Engineer: A tyrosine in TsaE, the tRNA threonylcarbamoyladenosine biosynthesis protein from Pseudomonadota, pairs its backbone with this nanobody's framework. Numbering is sequential along each chain.

The target is: MEGEYLVRDASETQALGQSFAAVVTAPAMIHLQGDLGAGKTTFIQGMVRGFGTDVAVLSPTYTLVEEYTTKKGRVHHLDLYRISGPEEVESLGLRDRCGPEDIVLIEWPDRGGQAVPIPTWKVSLEYLDTGRSVSIAKTRE

The starting nanobody is: QLQLVESGGGLVQAGGSMRLSCAASRNIDKYRIGWHRQAPGKQRELVAKIGRDFLIYADSVKGRFTISRDNTKNTVYLQMNSLKVEDTAVYYCAARNFRDLTKYWGQGTQVTVSS

Predicted structure:
């Protein structure tokens, strides 16, 4: 699943996220990078649905965390865009979300500094004139 | 650390051609290297990206721009043909070692296309 991908719209972004979810196994720590509006949340919505859940996938930009019970394990979607610093990451209980059956998805991981664990996967989204370029890398086994 | 230096920008008439160069301070084999551009008031956007097994172009430049690399010179080129006024932007070279998360940017070179 590592590679470079072109997605034209939100539907293709979600479909790529769903395809990526098929190769992800718990435990996993996944960092999503990209500028505001680059499609990180849309990609994650595809992933969460691909992990196997029937519930609506919500954006955690304001709630900071959303949790889902899925066929592949417990999924924690964090959005660190609005945190004030790394100390706030500890108040979200991130350490308790990193167990052997947990999958953690983090938007804006740099906002959390060293309080955010080293990823097992990275996803980067970049603007194109008519869509996005998506890079997927495995950073550790 | 990897340093990137762009060159080749400047003023060109619409319909003209220009080649940008991005010289890297070290071997680029394990990097994905691309050109981005930022026009005034717009988001910085990917123009072209080259890796070991792929080439990506923005739709607005397909058929007009060609990205290439010379690993013996650690240099990536953007050949820009049939230039249009809307190609006017600051062009940035960027490199990413996909496994270590670090993205490196050049300082940018201005391209101005006059009618």
């Amino acid at each position: 699943m590592e590679g470079e991908y072109l997605v034209r719209d939100a539907s293709e972004t979600q479909a790529l996220g769903q395809s990526f979810a098929a190769v992800v196994t718990a435990p996993a720590m996944i960092h999503l990078q990209g500028d505001l509006g680059a499609g990180k949340t849309t990609f994650i919505q595809g992933m969460v649905r691909g992990f196997g859940t029937d519930v609506a996938v919500l954006s955690p930009t304001y709630t900071l965390v959303e949790e889902y019970t899925t066929k592949k394990g417990r999924v924690h979607h964090l959005d660190l865009y609005r945190i004030s610093g790394p100390e706030e990451v500890e108040s979200l209980g991130l350490r308790d979300r990193c167990g052997p059956e947990d999958i953690v998805l983090i938007e804006w991981p740099d906002r959390g500094g060293q309080a955010v664990p080293i990823p097992t996967w990275k996803v980067s989204l970049e603007y194109l004139d008519t869509g996005r370029s998506v890079s997927i890398a495995k950073t550790r086994e | 650390q990897l340093q990137l230096v762009e060159s080749g920008g400047g003023l060109v008439q619409a319909g003209g051609s220009m080649r940008l160069s991005c010289a890297a301070s070290r071997n680029i084999d394990k990097y994905r290297i691309g050109w981005h551009r930022q026009a005034p008031g717009k988001q910085r956007e990917l123009v072209a990206k080259i890796g070991r097994d792929f080439l990506i172009y923005a739709d607005s430049v397909k058929g007009r721009f060609t990205i290439s690399r010379d690993n013996t010179k650690n240099t990536v080129y953007l050949q820009m043909n049939s230039l249009k006024v809307e190609d006017t932007a600051v062009y940035y070279c960027a490199a990413r070692n996909f496994r270590d998360l670090t993205k490196y940017w050049g300082q940018g070179t201005q391209v101005t296309v006059s009618s």

Analyst: That is target Tyr127, hydrogen-bonded to binder Leu46. Every structure and binding outcome here is computed rather than measured.

Engineer: Binder Phe98, in CDR3, grazes target Ala137. What does Phe98→Leu do to binding strength?

Analyst: Predicted strength is essentially unaffected, so the start remains the incumbent, our best design so far. Leucine finds no lasting contact, suggesting that the ring contributes little.

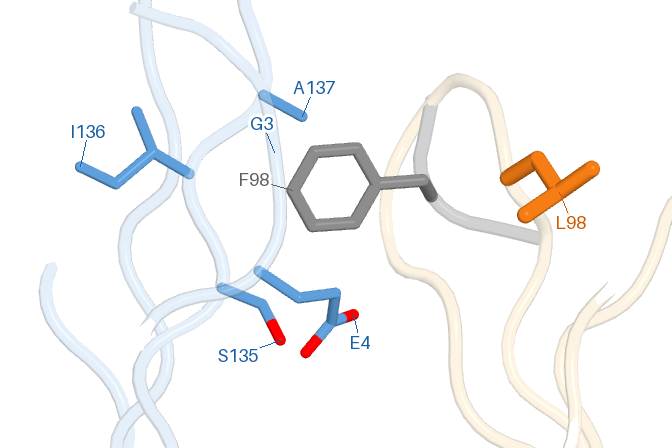
Phe98→Leu is shown with the old side chain gray, the new one orange, and target residues, including Glu4 and Ala137, blue. Throughout, dashed lines are the polar contacts of just the one model drawn; the text follows the consensus of the predictions, so the two can differ.

Engineer: In CDR2, Phe54 rests against target Glu4. Does Phe54→His make the binder stickier?

Analyst: No, it is predicted to be less sticky. The variant cannot be placed reliably on the target, so no contacts explain the loss.

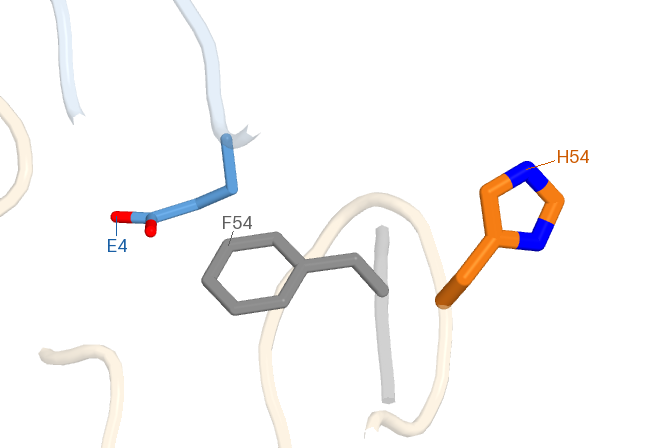
Phe54→His is shown beside target Glu4.

Engineer: At that same contact with Glu4, is Phe54→Asn an improvement on the incumbent?

Analyst: No, a predicted step backward, again with an uncertain binding position. Histidine and asparagine both carry polar groups beyond the first side-chain carbon, which may suit this spot poorly.

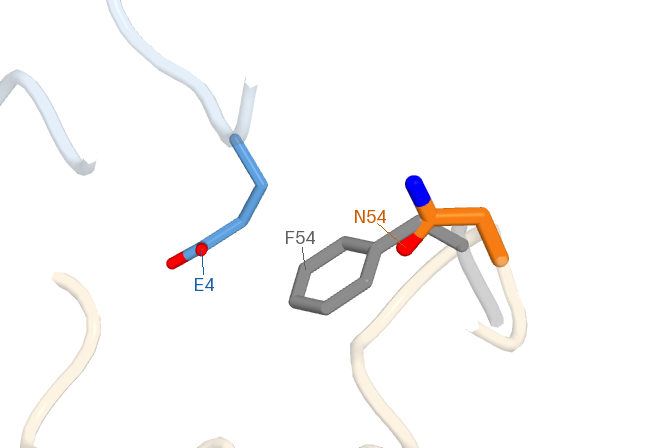
Phe54→Asn is shown beside target Glu4.

Engineer: CDR2's Lys49 forms salt bridges with target Glu4 and Glu126 and a hydrogen bond to Ser133. Is Lys49→Tyr worse at binding?

Analyst: Yes, it is predicted to be worse. No dependable arrangement emerges, but a neutral ring probably cannot replace a positive charge between acidic side chains.

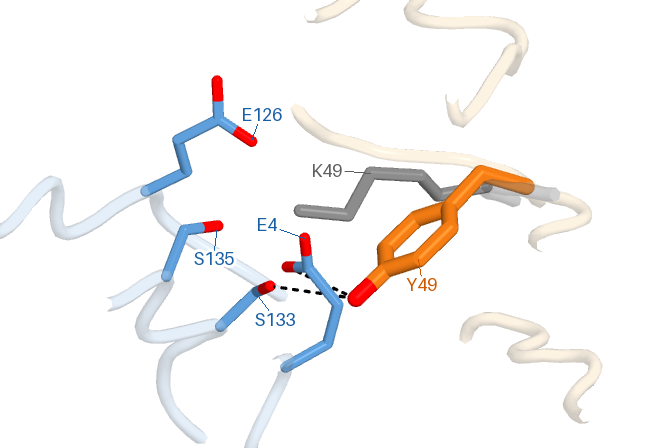
Lys49→Tyr is shown with target Glu4, Glu126 and Ser133.

Engineer: Leu101, in CDR3, leans on target Lys122. Where does Leu101→Phe stand?

Analyst: Behind the incumbent in predicted binding. Its placement is unresolved, so a poor fit for the larger ring is only a guess.

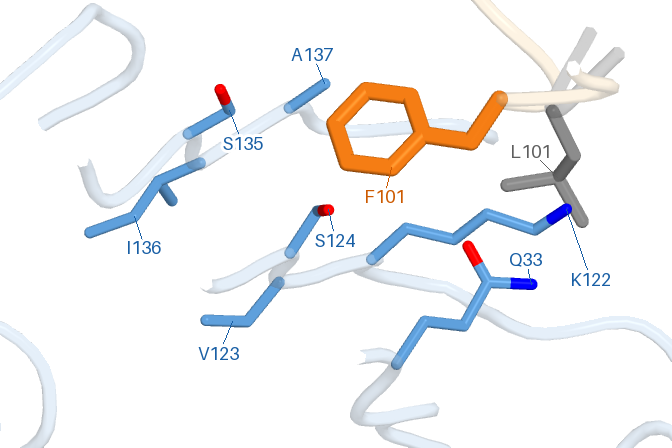
Leu101→Phe is shown with target Lys122, Ser135 and Ala137.

Engineer: Back at the light contact with target Ala137, does Phe98→Val bind less well?

Analyst: No, it is predicted to bind better and becomes the incumbent. Valine also just brushes Ala137, so contacts do not explain the gain. Since leucine makes no difference, valine's compact shape, branched near the backbone, may suit the loop.

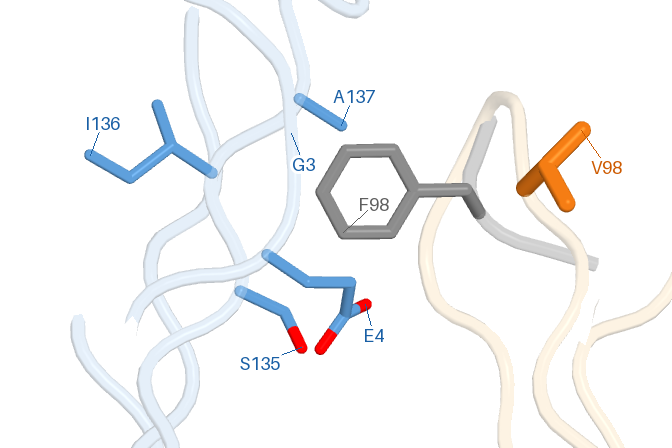
Phe98→Val is shown with target Glu4, Ser135 and Ala137.

Engineer: In this incumbent, CDR1's Arg32 lies against target Glu4 and forms a salt bridge with it. What is the impact of Arg32→Lys?

Analyst: Predicted binding strength decreases. The geometry is uncertain, but positive charge alone appears insufficient here.

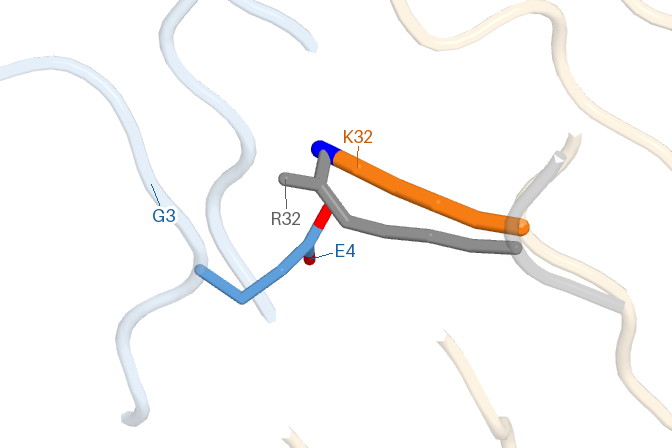
Arg32→Lys is shown with target Gly3 and Glu4.

Engineer: Does Arg32→Phe, at the same Glu4 contact, make it stickier?

Analyst: No, about equally sticky in the prediction, so arginine stays. Phenylalanine lies against Glu4 without the salt bridge. Elsewhere, binder Asp59 gains a salt bridge to target Arg8, while binder Lys62 comes near that like charge. A flat ring may substitute for arginine's flat guanidinium group in a way lysine cannot.

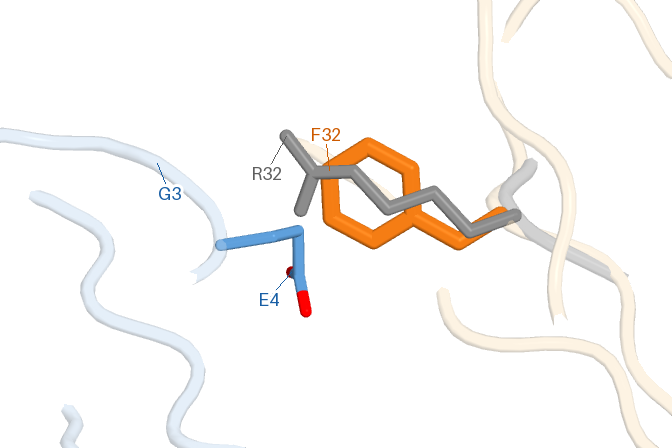
Arg32→Phe is shown with target Gly3 and Glu4.

Engineer: CDR3's Lys103 makes a salt bridge with target Glu126. Is Lys103→His an improvement?

Analyst: No, the prediction is a step backward. Without a trustworthy model of this complex, the effect of losing the charge cannot be separated from that of adding a ring.

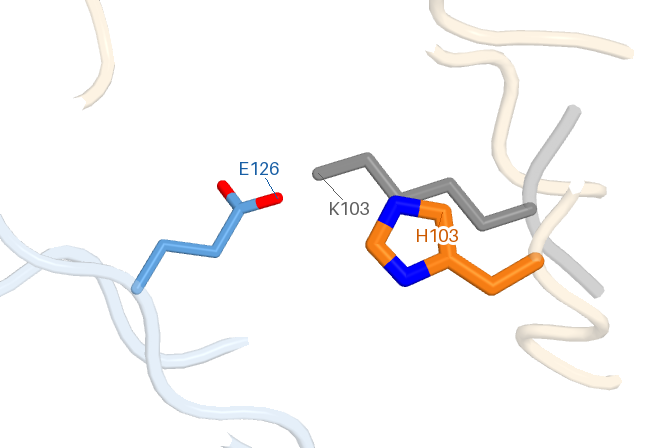
Lys103→His is shown beside target Glu126.

Engineer: Asp100, also in CDR3, has a backbone hydrogen bond with target Lys122. Is Asp100→Phe worse?

Analyst: Yes, predicted binding is far worse, and the nanobody has no well-defined placement. A backbone bond need not depend on the side chain, so aspartate may matter for loop shape or for its charge near the lysine.

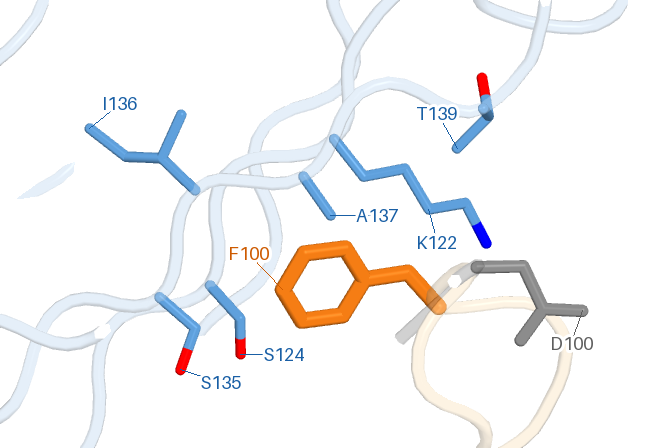
Asp100→Phe is shown with target Lys122, Ala137 and Thr139.

Engineer: With Val98 present, binder Leu101 touches target Lys122, Ser135 and Ala137. Where does Leu101→Phe stand in this round?

Analyst: Behind the incumbent again, by prediction. The ring keeps those contacts and adds target Val123, Ser124 and Ile136. Binder Arg96 gains a hydrogen bond to target Ser135, but binder Arg32 loses its packing against Glu4. The extra bulk may shift the binder, so touching more need not mean fitting better.

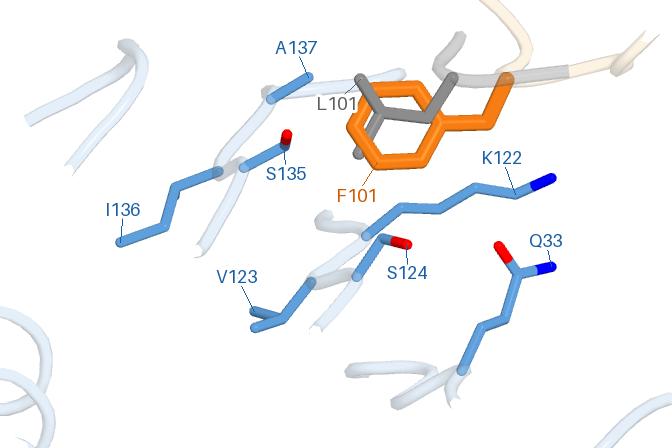
Leu101→Phe is shown with target Lys122, Val123, Ser124, Ser135, Ile136 and Ala137.

Engineer: Binder Phe54 still rests on target Glu4. Does Phe54→Thr bind less well?

Analyst: No, it is predicted to bind far better, and joins Val98 in the incumbent. Threonine touches the same glutamate, so the contacts leave the gain unexplained. Its short, branched shape may fit better than phenylalanine, histidine or asparagine, although the latter two appear only alongside Phe98.

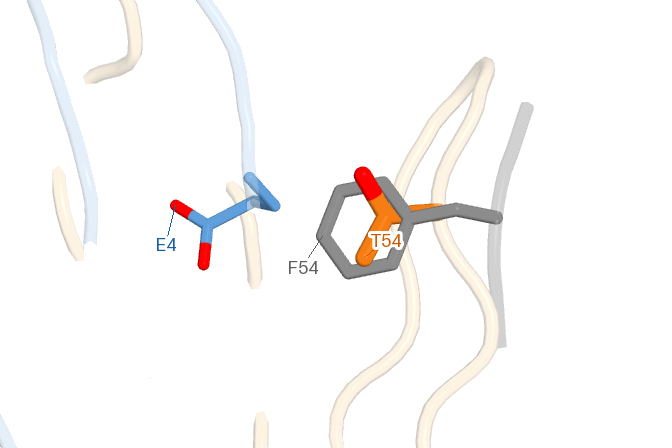
Phe54→Thr is shown beside target Glu4.

Engineer: How does Lys103→Ala, at the salt bridge to target Glu126, affect binding strength?

Analyst: Predicted strength increases, and the replacement is carried forward. Alanine makes no persistent target contact. With binder Lys49 available to pair with Glu126, this bridge may be dispensable, and a small side chain may avoid crowding caused by lysine or histidine.

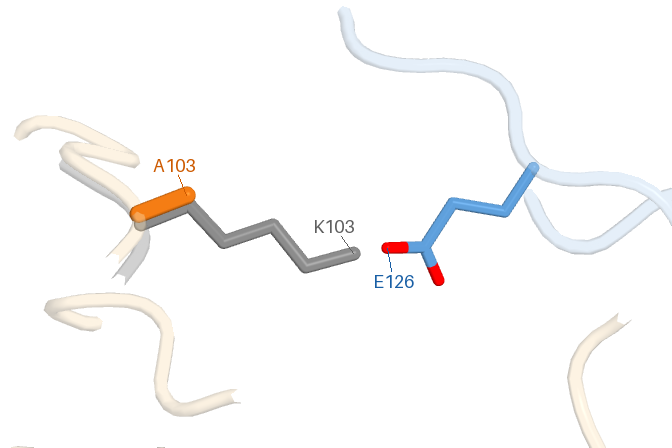
Lys103→Ala is shown beside target Glu126.

Engineer: Returning to the backbone bond with target Lys122, is Asp100→Tyr an improvement?

Analyst: No, a large predicted step backward. The bond survives and tyrosine adds contact with target Thr139, so the contacts do not account for it. As with phenylalanine, a bulky neutral ring seems a poor substitute for a small acid.

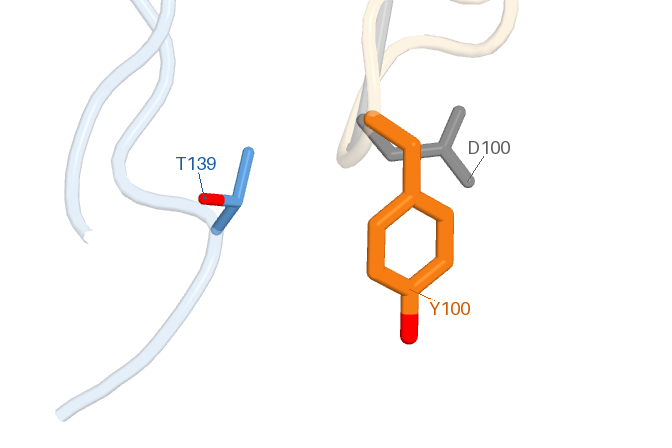
Asp100→Tyr is shown beside target Thr139.

Engineer: Ile56, in CDR2, nestles against target Leu6. Is Ile56→Thr worse than the incumbent?

Analyst: Yes, its computed binding is worse. Threonine only skims Leu6, and binder Gln43 loses a hydrogen bond to target Asp35. The smaller, more polar side chain probably covers the hydrophobic leucine less well.

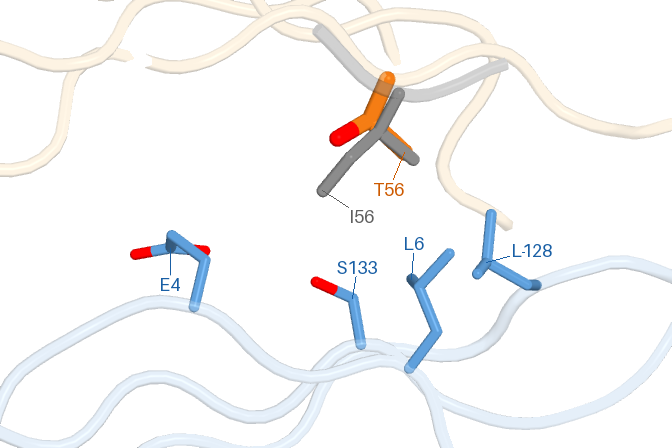
Ile56→Thr is shown with target Glu4, Leu6, Leu128 and Ser133.

Engineer: Binder Arg32 retains its packing and salt bridge with target Glu4. Where does Arg32→Ser stand?

Analyst: Behind the incumbent in predicted binding. Serine hydrogen-bonds to Glu4 but loses both original interactions. Taken with lysine and phenylalanine, this suggests that a broad, flat surface matters more here than a polar link.

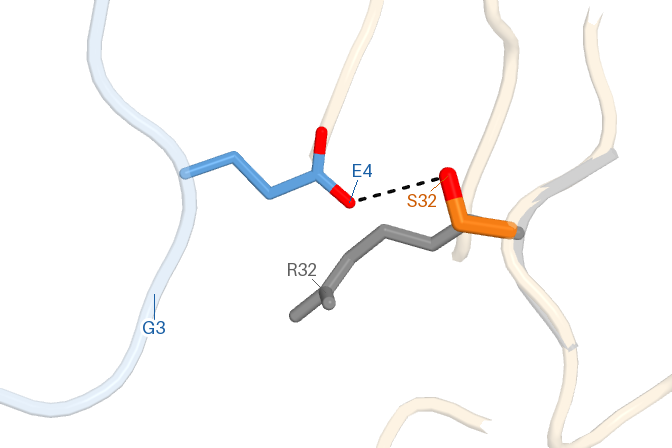
Arg32→Ser is shown with target Gly3 and Glu4.

Engineer: Which design is best overall?

Analyst: Phe54→Thr + Phe98→Val + Lys103→Ala, which is predicted to bind far better than the start and has a confidently modelled interface.

Its sequence is: QLQLVESGGGLVQAGGSMRLSCAASRNIDKYRIGWHRQAPGKQRELVAKIGRDTLIYADSVKGRFTISRDNTKNTVYLQMNSLKVEDTAVYYCAARNVRDLTAYWGQGTQVTVSS

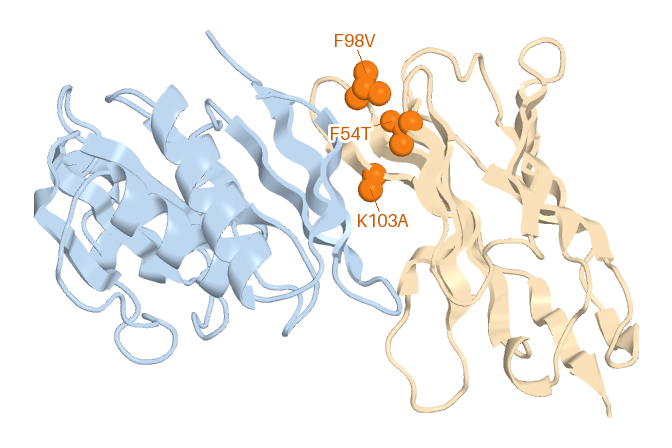
The whole complex shows the target in pale blue and the binder in pale orange, with Phe54→Thr + Phe98→Val + Lys103→Ala as orange spheres.

Engineer: What does this target want from a binder?

Analyst: The predictions favor positive charge at target Glu4 and Glu126. Binder Lys49 bridges both, Arg96 pairs with Glu126, and Arg32 covers Glu4, where a flat aromatic does about as well. They also favor aliphatic packing, with binder Ile56 against target Leu6 and binder Leu101 against target Lys122, Val123, Ser135 and Ala137. Binder position 100 does best with its small, acidic aspartate.

The framework contributes too: Gln43, Glu45 and Leu46 meet target Tyr127, while Asp59 and Ser60 hydrogen-bond to the target loop around Asp129, though no round tests these positions.

Elsewhere on the binder, the predictions favor compact side chains: threonine at 54, valine at 98 and alanine at 103. They argue against aromatic rings at 49, 100 and 101, histidine at 54 or 103, asparagine at 54, threonine at 56, and lysine or serine at 32.